# Designing a minibinder against the mRNA interferase MqsR

The target is the mRNA interferase MqsR from Coriobacteriia, or possibly one domain of it.

Target sequence: MIKKRRIPHYDLFLVKRLINEGRYFETKKSLRWLATHGYDQSIAKRIILSLDEAEFVESLPPPREGGTWADVYRCSYEDEEIEGTFYVKFILSEDMLVVVLMSCKEWGYGW

Starting binder sequence: DEEIEKAVKKDFFFEDLLYRGLADEEDFKLLKKVAKEVLKEKKKEAKNKEEIKKYKDEIIKKFIKKRNQ

All structures and binding outcomes described here are computed predictions, not experimental measurements.

## D16E, R20Q and I60V

In the starting binder, Asp16 grazes target Arg64, Arg20 touches target Pro63 and hydrogen-bonds to the Thr68 backbone, and Ile60 rests against target Asp95 and Leu97. What happens with Glu, Gln and Val in their places?

Result: Predicted binding is about the same, so the starting design remains the running best. Glu16 takes over binder Glu15's salt bridge to target Arg64, Gln20 keeps the proline contact without the hydrogen bond, and Val60 meets target Arg23. Gains and losses may cancel.

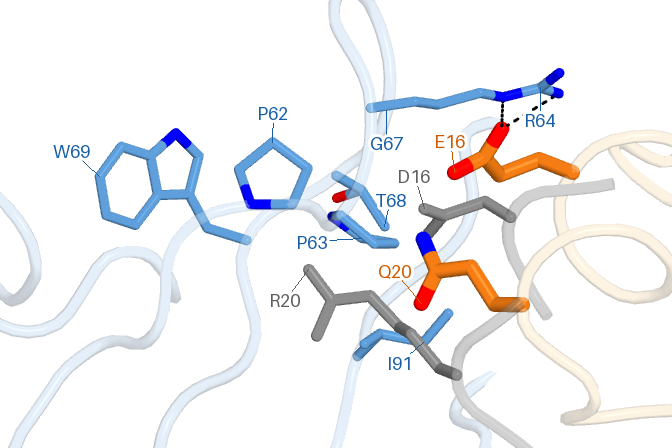
R20Q and D16E, with old side chains gray, new ones orange, and target residues including Pro63, Arg64 and Thr68 blue. Dashes in these pictures mark polar contacts in a single prediction; the description keeps to bonds found in a majority of the models.

## R20I, L22V and D27M

Binder Arg20 meets target Pro63 and Thr68, loop residue Leu22 nestles against target Thr27, Ile91 and Leu101, and Asp27 pairs with target Lys28. How do three hydrophobic replacements fare?

Result: The variant is predicted to bind far worse. It cannot be placed reliably on the target, so its contacts are unknown, but removing a hydrogen bond and a salt bridge could contribute.

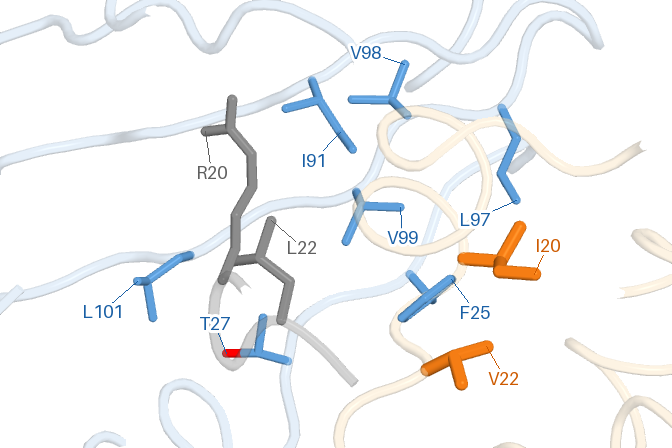
R20I and L22V laid onto the earlier design's pose, near target Thr27, Ile91 and Leu101.

## D57N, F63L and R67F

On binder helix 4, Asp57 pairs with target Arg23 and Phe63 touches target Phe25. Binder Arg67 lies against target Phe25 and Lys28 and hydrogen-bonds to the Glu26 backbone. What follows from substituting all three?

Result: This variant scores far below the running best, with no dependable binding geometry. Asn cannot form a salt bridge and the Phe ring cannot donate arginine's hydrogen bond, which may explain the drop.

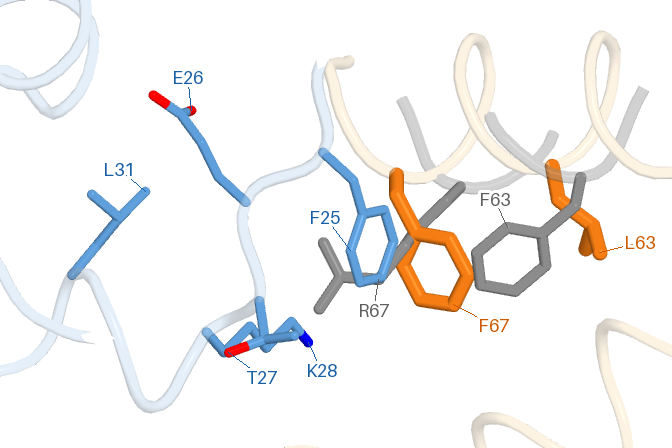
R67F and F63L beside target Phe25, Glu26 and Lys28.

## K32V

Lys32, on binder helix 3, has no lasting contact with the target. Does valine here matter?

Result: Predicted binding is essentially unchanged, and the substitution is not kept. Val32 makes no consistent contact either, which probably explains why.

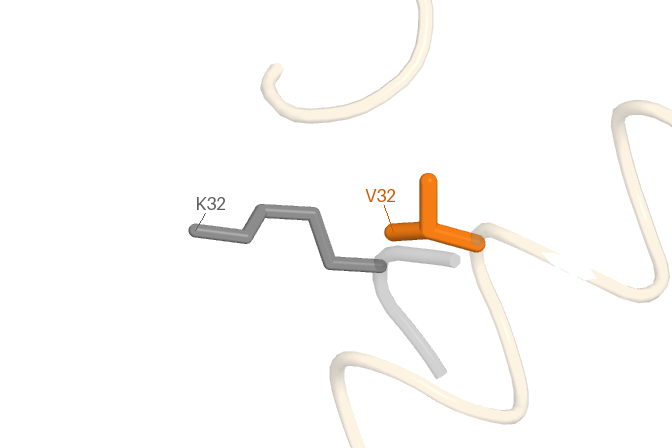
K32V, with no target residue near enough to draw.

## E26D

Binder Glu26, on helix 3, forms a salt bridge with target Lys28. What does shortening it by one carbon do?

Result: The variant scores about level with the running best and is set aside. Asp26 keeps the salt bridge, suggesting that either acid can reach the flexible lysine.

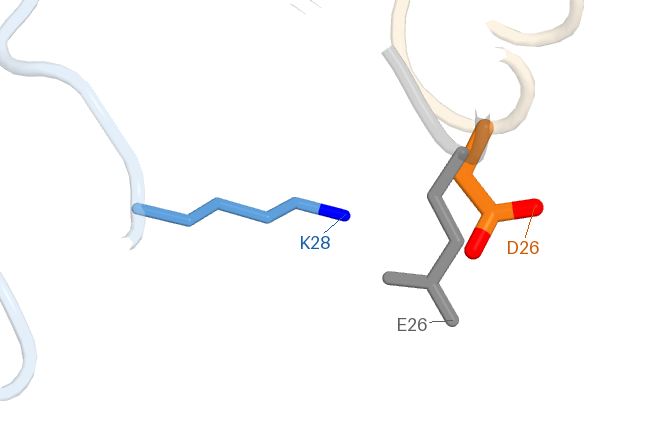
E26D next to target Lys28.

## R20G and D57E

Binder Arg20 contacts target Pro63 and Thr68, while binder Asp57 pairs with target Arg23. What if the first loses its side chain and the second grows longer?

Result: The pair is predicted to impair binding, and the binder's placement becomes uncertain. Glycine removes the arginine's contacts and may loosen helix 2, though its effect cannot be separated from that of D57E.

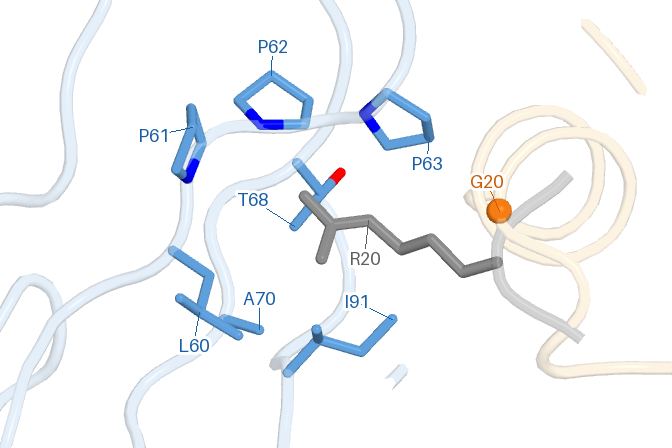
R20G near target Pro62, Pro63 and Thr68.

## Y19V, K56L and R67M

Binder Tyr19 leans on target Pro63 and Arg64, Lys56 pairs with target Asp95, and Arg67 bonds to the target's Glu26 backbone. How do nonpolar side chains compare?

Result: The variant is predicted to bind worse, and no clear arrangement emerges. Leu and Met cannot reproduce the salt bridge and hydrogen bond, a plausible cause.

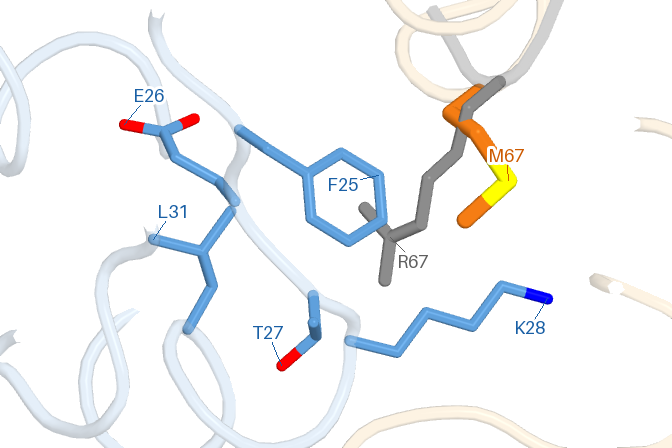
R67M beside target Phe25, Glu26 and Lys28.

## D16E and I60V

Binder Asp16 skims target Arg64, Gly67 and Thr68, and binder Ile60 touches target Asp95 and Leu97. What do these substitutions do with binder Arg20 left in place?

Result: Predicted binding hardly moves, and the running best stands. Glu16 forms a salt bridge with target Arg64, while Val60 only brushes target Arg23. The new charge pair may offset reduced packing.

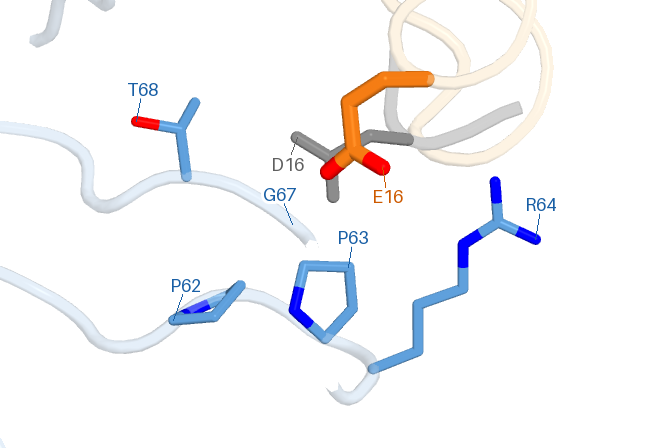
D16E near target Arg64, Gly67 and Thr68.

## R20V, K61V and R67Y

Binder Arg20 and Arg67 hydrogen-bond to the target backbone at Thr68 and Glu26, and binder Lys61 lightly contacts target Arg23. What comes of removing these three positive charges?

Result: The variant scores below the running best and has no trustworthy modelled position. Losing both arginines' backbone bonds is one possible reason.

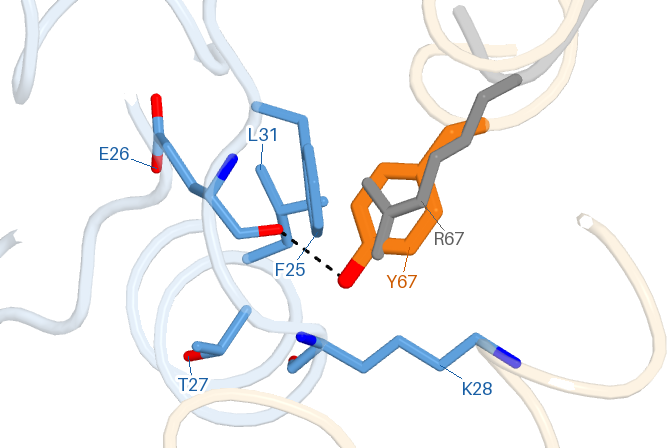
R67Y beside target Phe25, Glu26 and Lys28.

## F13G and D16E

Phe13, in a binder loop, rests on target Ser93, and binder Asp16 sits at the edge of target Arg64. What happens when glycine replaces the ring and the acid is lengthened?

Result: The variant is predicted to bind far better and becomes the running best. Gly13 just grazes target Asp95, and Glu16 displaces binder Glu15 as the partner of target Arg64. Binder Phe14 and Leu22 gain packing on target Met96 and Met102, respectively, while binder Leu17 leaves target Val99. Binder Lys56 trades its salt bridge with target Asp95 for a hydrogen bond to that residue's backbone.

Earlier variants containing D16E made little difference, so a more flexible loop may be letting the binder settle against the methionines. Neither substitution is tested alone, however.

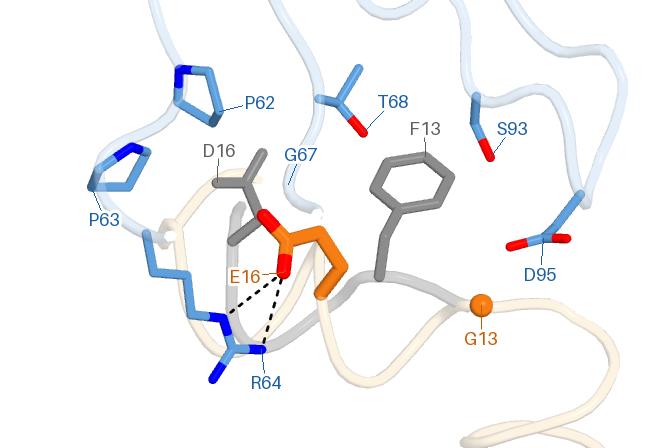
D16E and F13G with target Arg64, Ser93 and Asp95.

## R20D, K56I and F63Y

Binder Arg20 still contacts target Pro63 and Thr68, Lys56 bonds to the target's Asp95 backbone, and Phe63 now touches target Met96. What is the effect of Asp, Ile and Tyr here?

Result: Together they are predicted to impair binding greatly, leaving the complex without a reliable structure. Two hydrogen bonds to the target backbone are probably lost, and the added hydroxyl may suit the methionine poorly.

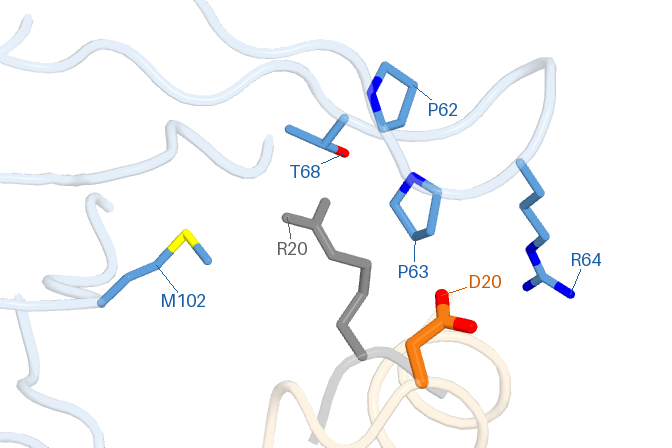
R20D laid onto the earlier design's pose, near target Pro63, Arg64 and Thr68.

## K61E

Binder Lys61 lies close to target Arg23, another positive residue. What does reversing the lysine's charge do?

Result: The variant scores about the same as the running best and is not carried forward. Glu61 does form a salt bridge with Arg23, so the contacts do not explain the flat outcome. Surface charge pairs often add little because water competes for both partners.

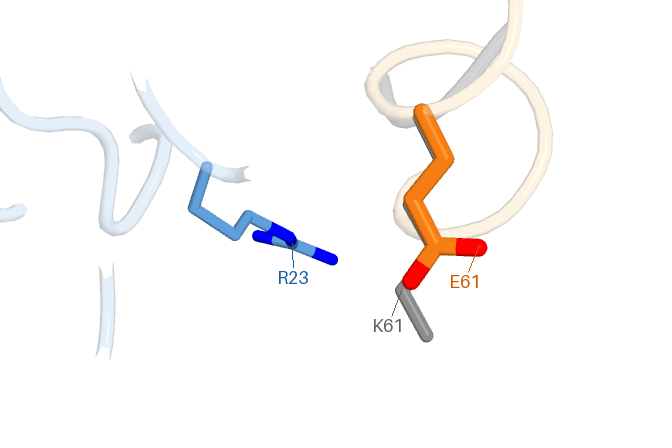
K61E next to target Arg23.

## I4L, K43G and I60V

Binder Ile4, on helix 1, and Lys43, in a loop, make no stable target contact, while Ile60 touches target Met96. How does this combination fare?

Result: It is predicted to improve binding, and all three substitutions enter the running best. Leu4 and Gly43 stay out of the interface, and Val60 keeps the methionine contact. Binder Phe12 gains packing on target Met96 and binder Arg67 on target Lys28, while binder Ile64 shifts from target Arg23 to Phe25.

Smaller valine might let its neighbours settle differently, but earlier variants containing I60V brought no gain, and the other two substitutions could act through the fold.

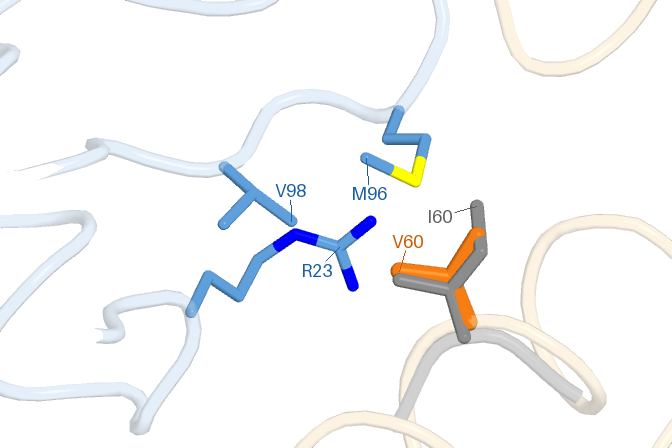
I60V among target Arg23, Met96 and Val98.

## Y19G and R67Q

Binder Tyr19 rests on target Arg64, and binder Arg67 contacts target Phe25, Lys28 and the Glu26 backbone. What happens when both are made smaller?

Result: The variant scores far below the running best. Gly19 has no steady partner, and Gln67 retains only target Phe25. Binder Asn68 loses its hydrogen bond to the target's Tyr24 backbone, and binder Glu16 moves from target Arg64 to Thr68. Weaker anchoring of helix 4 and a glycine within helix 2 could both contribute.

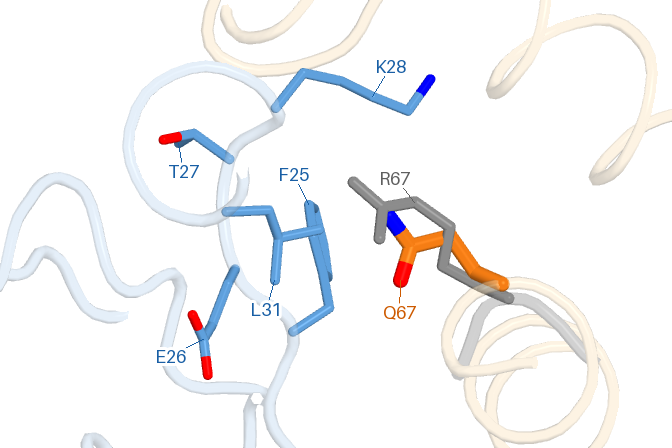
R67Q beside target Phe25, Glu26 and Lys28.

## Y19Q

Binder Tyr19 lies against target Arg64. What does glutamine do there as the only substitution?

Result: The variant is predicted to bind better and becomes the running best. Gln19 hydrogen-bonds to target Arg64. Binder Glu16 gives up that arginine for hydrogen bonds to target Thr68, and binder Leu22 loses contact with target Ile91. Glu16 shifts similarly in the variant containing Y19G, so the amide's bond to arginine is the likelier source of the gain.

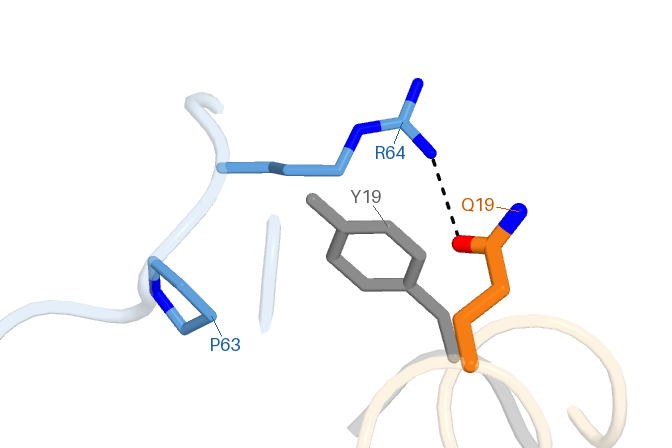
Y19Q with target Pro63 and Arg64.

## G13K, D57Y and R67E

Binder Gly13 brushes target Asp95, Asp57 pairs with target Arg23, and Arg67 contacts target Phe25, Glu26 and Lys28. What follows from altering the charge at all three sites?

Result: The variant is predicted to bind far worse and is dropped. Its placement is unresolved, but Glu67 cannot donate arginine's hydrogen bond, Tyr57 cannot form a salt bridge, and Lys13 may restrict the loop.

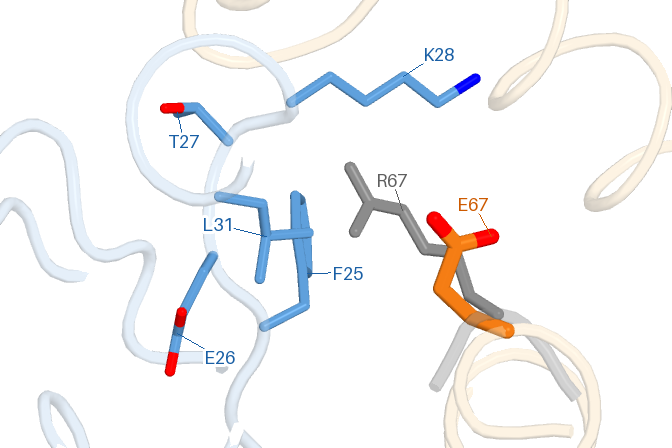
R67E laid onto the earlier design's pose, near target Phe25, Glu26 and Lys28.

## The design with I4L, F13G, D16E, Y19Q, K43G and I60V

The overall best design carries these substitutions. It has a confidently modelled interface and is predicted to bind far better than the start.

Final binder sequence: DEELEKAVKKDFGFEELLQRGLADEEDFKLLKKVAKEVLKEKGKEAKNKEEIKKYKDEIVKKFIKKRNQ

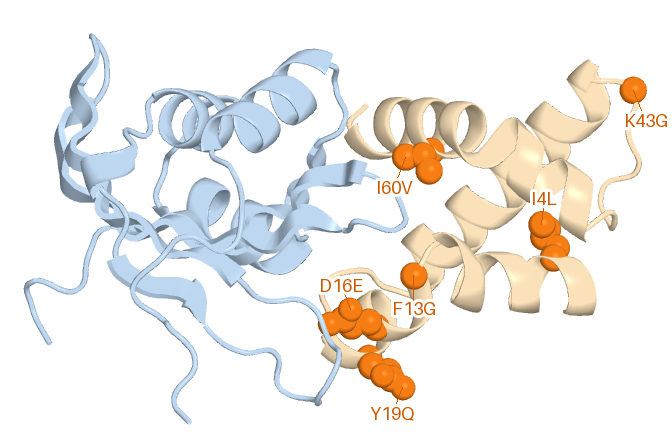
The final complex, with the target pale blue, the binder pale orange, and side chains that differ from the start as orange spheres.

## What this target wants from a binder

Along the target loop from Pro63 to Thr68, the predictions favor hydrogen-bonding side chains: binder Glu16, Gln19 and Arg20. Of these, only Gln19 has a gain shown by a single substitution. They also favor designs with glycine at binder position 13 and hydrophobic cover, with Phe12, Phe14 and Val60 on target Met96, Leu22 on target Thr27 and Met102, and Ile64 on target Phe25 and Val98.

Acids at binder positions 24, 26 and 27 surround target Lys28, with Asp or Glu serving at 26. Binder Asp57 pairs with target Arg23, but another acid at 61 adds no clear predicted benefit.

The predictions argue against replacing binder Arg20, Lys56 or Arg67, whose long side chains can donate hydrogen bonds to the target backbone. Every variant altering one scores below the running best, except the one with polar Gln20. Those variants all carry other substitutions too, so each residue's own contribution remains an inference.